The target was a prophage protein from Campylobacter hyointestinalis.

Target sequence: MFVLSQNKVNSFFFDDVISFFDNNDIRNASNIIIQGKSHLTHKIDFIISKSKTQNERLIKLINTPNKDNLKATLFTFNDLEDRVYNTDNIIIFNDNQKIVTDDLLEATKQYNIKSLLWSKKEDFKDYLAA

Starting nanobody, numbered sequentially like the target: EVQLVESGGGLVQPGGSLRLSCAASGGFGEGTIMGWFRQAPGKEREFVAAIFPGYGRTAYADSVKGRFTISADNSKNTAYLQMNSLKPEDTAVYYCAKKDGFSLADWGQGTLVTVSS

Predicted starting complex, target first:
């Protein structure tokens, strides 16, 4: 059985992140399904395995930084909160299209989510590669 | 280096209560998470409860929700787990954990809780 996805939903941002990870030797697995404490399943865009110095990192991408997209991602990470001591929950915001407002950043802090800005990817590449 | 000292474990009858304490040598910052895990013999360590002291937000495992309450006293750098309506299946070594931002977590040595008639 062939499953063909509509290419209109494939964001250039996801492909840009894949290329960035590949070019900087950032080990990852993509499109991983994890069941949360609600018994709902969640799709995580990237997982980077733990190392001697870093936790496992669960990454969700937000291509359009707004409250609705953040709320959906917050639900996902909150449903995985029982993993918080072994994982870092990360959002990479595409801030090339829209400024990430302070209220969005404050909300991520309240849920213990590390906010990374795509425009500043050189600042976090070593963190993800570790 | 952060040191965590658990106390308050012991033997209690079913339906009883215990209060666990975890004193941390370091302070509670904005991104600090304090939590409790437990490990029964022959089982994997499992999450019990967490508190984000800077924001007051808490989380609980379904198996303890409504019976256990986590709290923190930021002035004493101490987290507490109030355990009520204890059941034999709550028998485990209880570990305190502290995570500061996105660093690796620090773990205590554990305190034994036995629920038995």
């Amino acid at each position: 059985m062939f499953v063909l996805s509509q290419n209109k939903v494939n964001s250039f941002f996801f492909d840009d992140v894949i290329s960035f990870f590949d070019n900087n030797d950032i080990r990852n697995a993509s499109n991983i399904i994890i069941q949360g404490k609600s018994h709902l399943t969640h799709k995580i865009d990237f997982i980077i395995s733990k190392s001697k110095t870093q936790n496992e990192r669960l990454i969700k991408l937000i291509n359009t930084p707004n409250k609705d997209n953040l709320k959906a991602t917050l639900f996902t990470f909150n449903d995985l909160e029982d993993r918080v001591y072994n994982t870092d929950n990360i959002i990479i915001f595409n801030d090339n299209q829209k400024i990430v407002t302070d209220d969005l950043l404050e909300a991520t802090k309240q849920y213990n989510i590390k906010s990374l800005l795509w425009s500043k990817k050189e600042d976090f590449k070593d963190y993800l590669a570790a | 280096e952060v040191q965590l000292v658990e106390s308050g474990g012991g033997l209690v009858q079913p339906g009883g209560s215990l209060r666990l304490s975890c004193a941390a040598s370091g302070g509670f910052g904005e991104g600090t998470i304090m939590g409790w895990f437990r490990q029964a013999p022959g089982k994997e360590r499992e999450f019990v409860a967490a508190i984000f002291p800077g924001y007051g937000r808490t989380a609980y495992a379904d198996s303890v929700k409504g019976r256990f309450t986590i709290s923190a006293d930021n002035s004493k750098n101490t987290a507490y787990l109030q355990m009520n309506s204890l059941k034999p299946e709550d028998t485990a070594v209880y570990y305190c954990a502290k995570k500061d931002g996105f660093s690796l977590a620090d773990w205590g040595q554990g305190t034994l809780v036995t629920v038995s008639s």

All structures and binding effects here were predicted rather than measured, and could be mistaken.

## Candidate 1

In G31F + F102Y + A105T, the binder's Gly31 had grazed the target's Asn112, Phe102 had rested against Asp88, Asn112, Ile113 and Lys114, and Ala105 had brushed Tyr85. Predicted binding was far weaker. No reliable pose emerged to explain why.

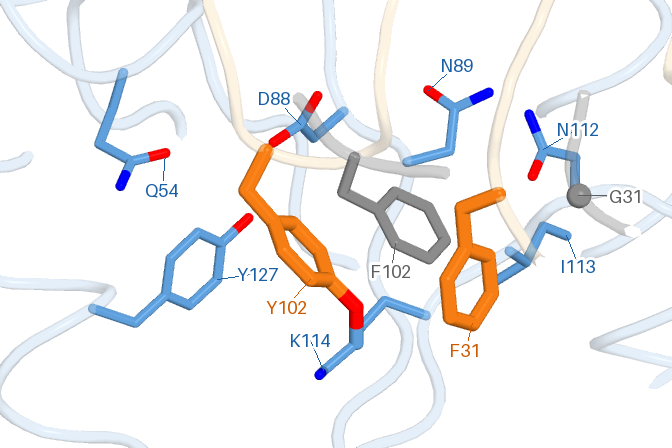
F102Y and G31F near the target's Asp88, Asn112 and Lys114, with old side chains gray, new ones orange and target residues blue. The close-ups each come from a single predicted structure, whose polar contacts are dashed; the text follows the consensus of the predictions, so the two can differ.

## Candidate 2

G31F + I33V + F102Y repeated two edits and shortened the binder's Ile33, which had touched the target's Val84, Tyr85 and Asn112. It came out far behind in the prediction, again without a dependable pose. The shared pair may have suited the starting loops poorly.

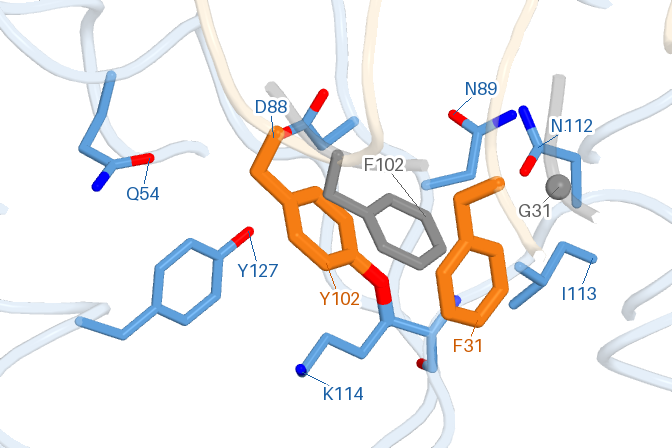
F102Y and G31F beside the target's Asp88, Asn112 and Lys114.

## Candidate 3

Next came F52M + R57E + A59S + L104M. The binder's Phe52, Arg57 and Ala59 had all met the target's Glu81, Arg57 through a salt bridge, while Leu104 had lain along Thr53 to Asn55. The candidate was predicted to bind far worse. Its placement was uncertain, but Glu57 plausibly turned attraction to Glu81 into repulsion.

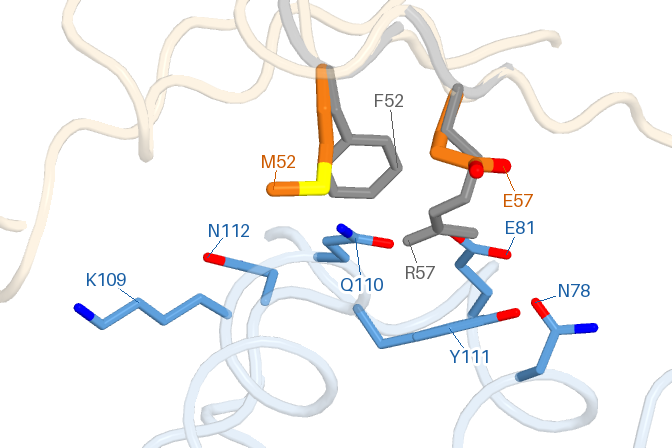
R57E and F52M laid onto the earlier pose, near the target's Glu81 and Asn112.

## Candidate 4

G101Y + F102Y + A105T combined two earlier CDR3 edits with one at the binder's Gly101, which had only skimmed the target's Asn112. Predicted binding was far stronger, making this the running best.

Tyr101 took over the patch Phe102 had covered and hydrogen-bonded to the target's backbone at Asn89, Asn112 and Lys114. Tyr102 now lay against Lys114 and Tyr127, while Thr105 bonded to Asn55 and the Tyr85 backbone. The loop seemed to have resettled with more polar anchors, though no edit could take sole credit.

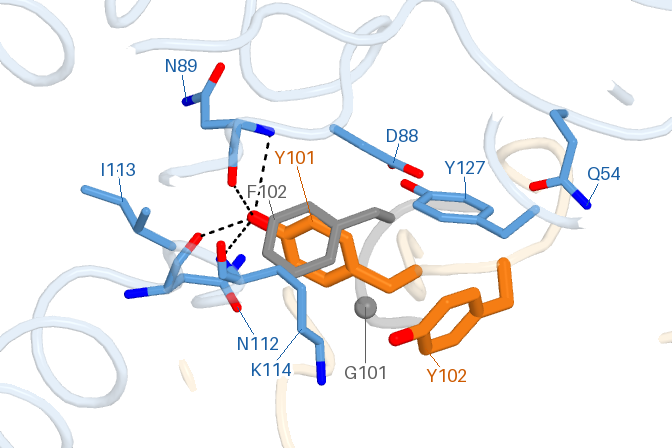
F102Y and G101Y near the target's Asp88, Lys114 and Tyr127, with the old binder laid onto the new pose.

## Candidate 5

Before I33T + A50Y + S103L, the binder's Ile33 and Ala50 had both touched the target's Tyr85, and Ser103 had made backbone hydrogen bonds with Gln54 and Asn55. The candidate fell far behind in the prediction. No trustworthy pose was found; larger side chains at 50 and 103 may have crowded the interface.

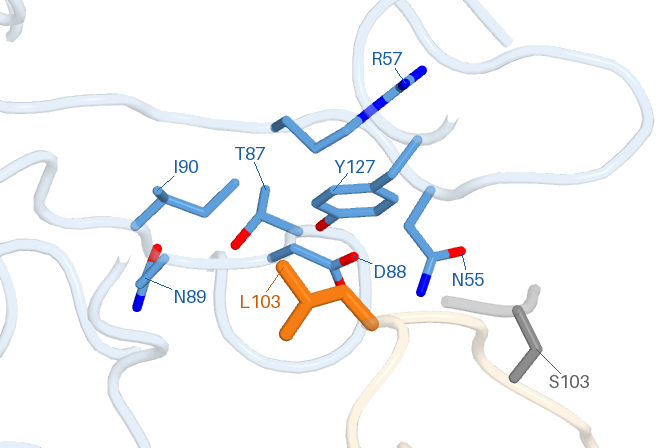
S103L laid onto the earlier pose, near the target's Asn55, Asp88 and Tyr127.

## Candidate 6

T105V altered only the binder's Thr105, hydrogen-bonded to the target's Asn55 and Tyr85 backbone. Predicted binding was much weaker, with no convincing pose. Valine has nearly threonine's shape but lacks its hydroxyl, so that group probably anchored the rearranged loop.

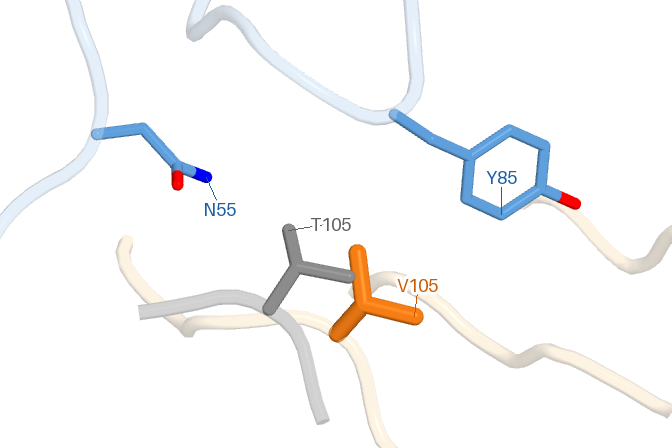
T105V beside the target's Asn55 and Tyr85.

## Candidate 7

K99Y replaced the binder's Lys99, which had lain against the target's Val84 and Tyr85, bonded to the Thr87 backbone and formed a salt bridge with Asp88. It was predicted to bind far worse and found no dependable placement. A neutral ring presumably could not replace a flexible chain ending in a positive charge.

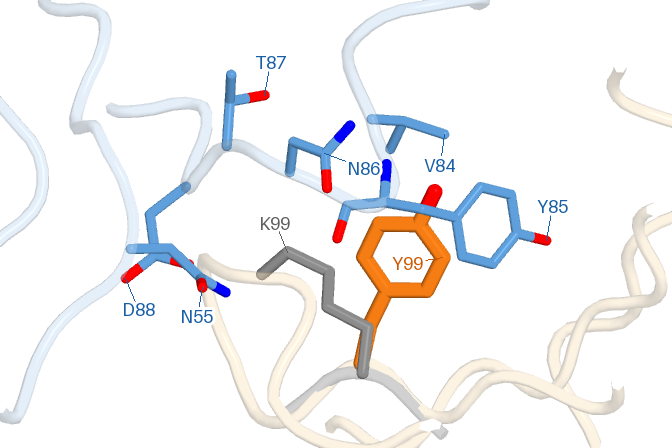
K99Y laid onto the earlier pose, near the target's Tyr85, Thr87 and Asp88.

## Candidate 8

In A50L + F52N + R57L + Y101D, the binder's Ala50 had touched the target's Tyr85, Phe52 had touched Asn112, Arg57 had bonded to the Gln110 backbone, and Tyr101 had spanned Asp88 to Lys114. The candidate came out behind in the prediction.

Leu50 made no lasting contact, Asn52 bonded to the target's Asn112, and Leu57 leaned on Gln110. Asp101 formed a salt bridge with Lys114, probably a poor exchange for tyrosine's broad packing and hydrogen bonds.

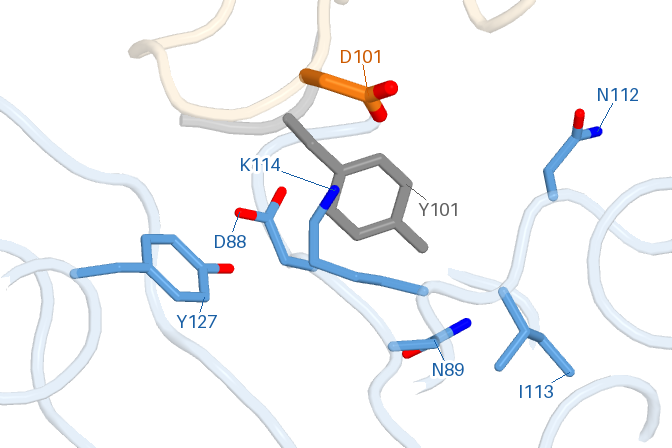
Y101D among the target's Asp88, Asn89, Asn112 and Lys114.

## Candidate 9

G35V + Y101D + L104Y + T105Y changed the binder's Gly35, which lacked a persistent contact, the hydrogen-bonding Tyr101 and Thr105, and Leu104, which had lined the target's Lys50 and Lys52 to Gln54. Predicted binding was far weaker. No credible pose remained, perhaps because two polar anchors went at once.

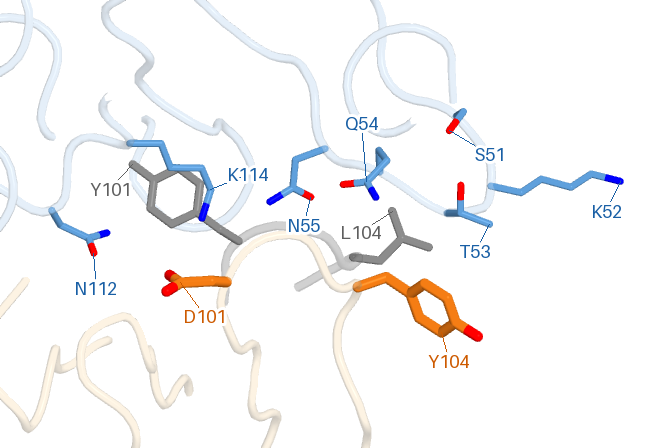
Y101D and L104Y with the target's Lys52, Thr53, Gln54 and Lys114.

## Candidate 10

G31F was now tried alone, where the binder's Gly31 had made a backbone hydrogen bond with the target's Asn112. It was predicted to bind better and became the running best.

Phe31 kept that bond and settled against the target's Lys109, Asn112 and Lys114, whose long lysine chains likely offered the ring a nonpolar surface. Since the edit had also appeared in candidates 1 and 2, its value apparently depended on the accompanying CDR3.

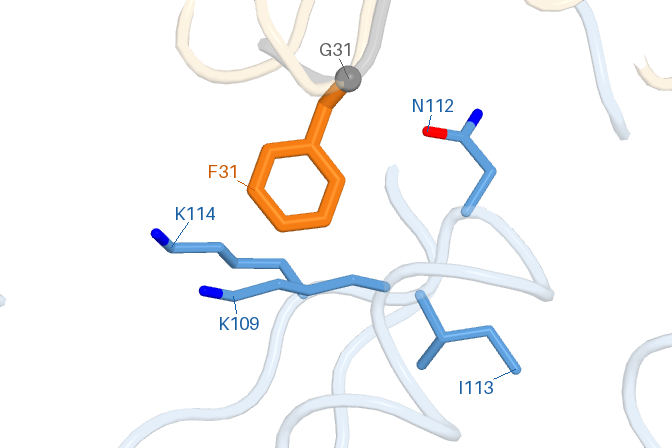
G31F beside the target's Lys109, Asn112 and Lys114.

## Candidate 11

With I33V + F52N + G54A, the binder's Ile33 had touched the target's Tyr85 and Asn112, Phe52 had touched Asn112, and Gly54 had held no regular contact. Predicted binding was weaker.

Asn52 bonded to the target's Asn112 and Ala54 stayed clear. Val33 no longer reached Tyr85, so lost packing may have contributed.

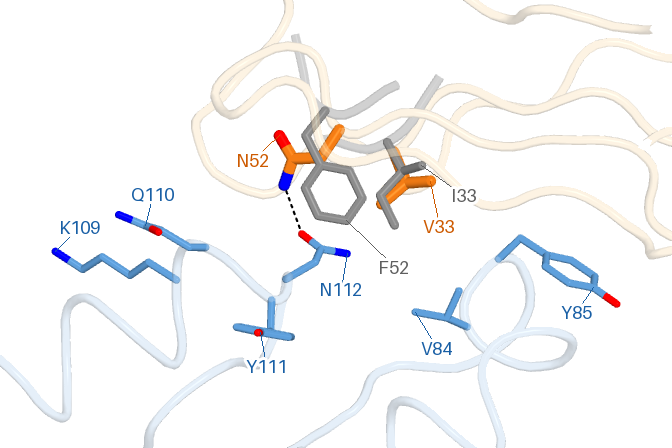
I33V and F52N near the target's Val84, Tyr85 and Asn112.

## Candidate 12

Ahead of G35Q + R57A + L104E, the binder's Gly35 had brushed the target's Tyr85, Arg57 had skimmed Gln110 to Asn112, and Leu104 had lined the loop around Thr53. The prediction put this candidate far behind, without a reliable pose. Despite nearby lysines, glutamate may have been a poor substitute for leucine's nonpolar packing.

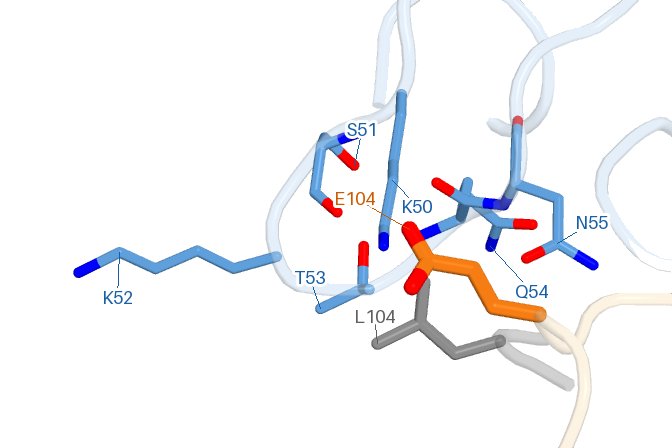
L104E laid onto the earlier pose, near the target's Lys50, Lys52 and Thr53.

## Candidate 13

F52N + G54A + A59I + D100E repeated two edits from candidate 11. It also changed the binder's Ala59, then without a lasting contact, and Asp100, which had grazed the target's Asn55 and Asp88. It came out ahead in the prediction and became the running best.

Asn52 again bonded to the target's Asn112, and Ile59 reached Glu81, while Ala54 and Glu100 added no evident contact. Keeping Ile33 and gaining Ile59 might explain the contrast with candidate 11, although neither was isolated.

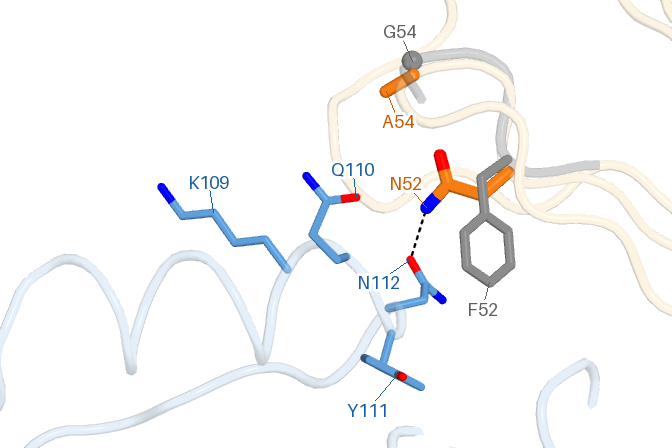
F52N and G54A near the target's Gln110, Tyr111 and Asn112.

## Candidate 14

In T32S + I33F + Y55W + Y102M, the binder's Thr32 had brushed the target's Asn112, Ile33 had touched Val84 and Asn112, Tyr55 had covered Lys109 and Gln110, and Tyr102 had met Lys114 and Tyr127. It was predicted to bind worse.

Most contacts survived. Trp55 added a bond to the target's Lys109 backbone and Met102 lost Lys114, leaving no clear explanation.

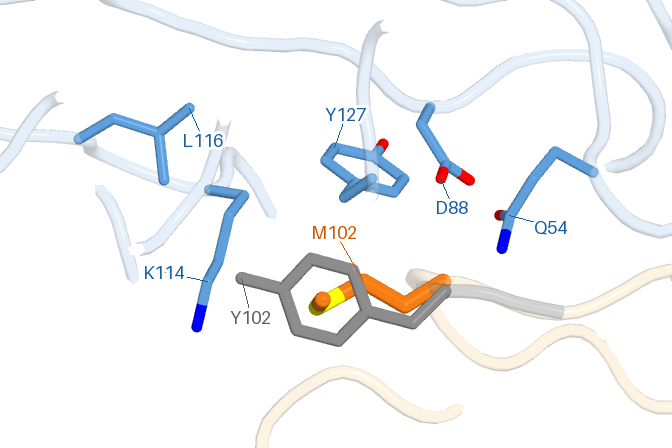
Y102M near the target's Gln54, Lys114 and Tyr127.

## Candidate 15

F31D + K99I + S103K replaced the binder's Phe31 against the target's Lys109, Asn112 and Lys114, Lys99 paired with Asp88, and Ser103 bonded to Gln54 and Asn55. Predicted binding was far weaker, and no pose could be trusted. Losing the Lys99 salt bridge probably mattered, as in candidate 7.

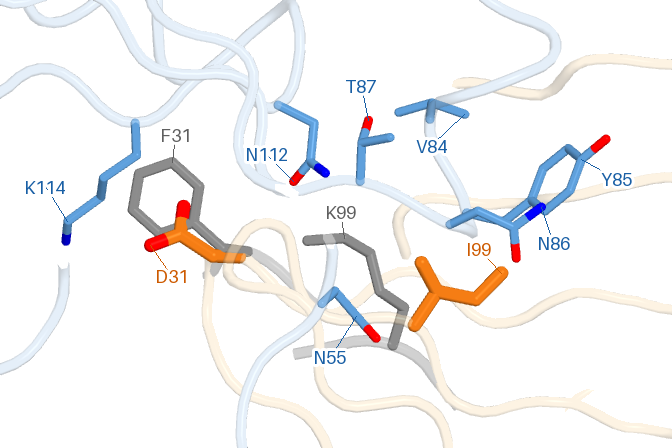
F31D and K99I laid onto the earlier pose, near the target's Tyr85, Asn112 and Lys114.

## Candidate 16

F31D + I33T + Y101Q changed the binder's Phe31, Ile33 and Tyr101, which had surrounded the target's Asn112. The candidate came out far behind in the prediction.

Asp31 held no lasting contact, Thr33 touched the target's Tyr85 and bonded to Asn112, and Gln101 kept only Lys114. Removing both rings likely cost too much packing, along with tyrosine's hydrogen bonds.

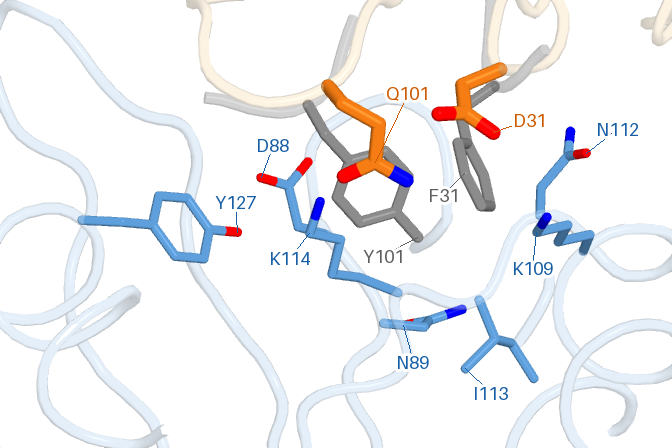
Y101Q and F31D near the target's Asp88, Lys109, Asn112 and Lys114.

## What the target wants

Candidate 13 was the overall best, predicted to bind far better than the start. It carried G31F + F52N + G54A + A59I + D100E + G101Y + F102Y + A105T.

Final sequence: EVQLVESGGGLVQPGGSLRLSCAASGGFGEFTIMGWFRQAPGKEREFVAAINPAYGRTIYADSVKGRFTISADNSKNTAYLQMNSLKPEDTAVYYCAKKEYYSLTDWGQGTLVTVSS

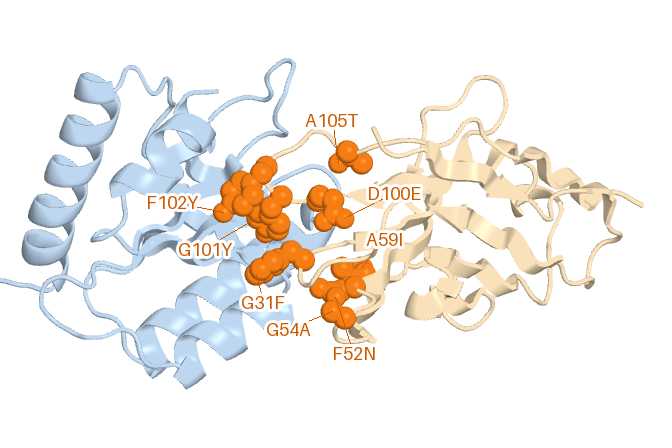
The final complex, with the target pale blue, the binder pale orange and side chains that differ from the start as orange spheres.

The predictions favored aromatic rings around the target's Asn112 and Lys114: phenylalanine at binder position 31, and tyrosine at 101, where it also bonded to exposed backbone. They favored Lys99 facing the target's Asp88 and the Thr105 hydroxyl beside Asn55. Single edits supported the choices at 31, 99 and 105.

Evidence from combined edits was less certain. It favored keeping the binder's Ile33 by the target's Val84, Arg57 and Ile59 by Glu81, Tyr102 by Tyr127, a small Ser103, and Leu104 along the Thr53 loop.

The predictions argued against removing the charge at binder position 99 or the hydroxyl at 105, and more tentatively against enlarging 35 or 50. They also disfavored candidates that traded packing at 31, 101 or 104 for acidic side chains, even with target lysines close by.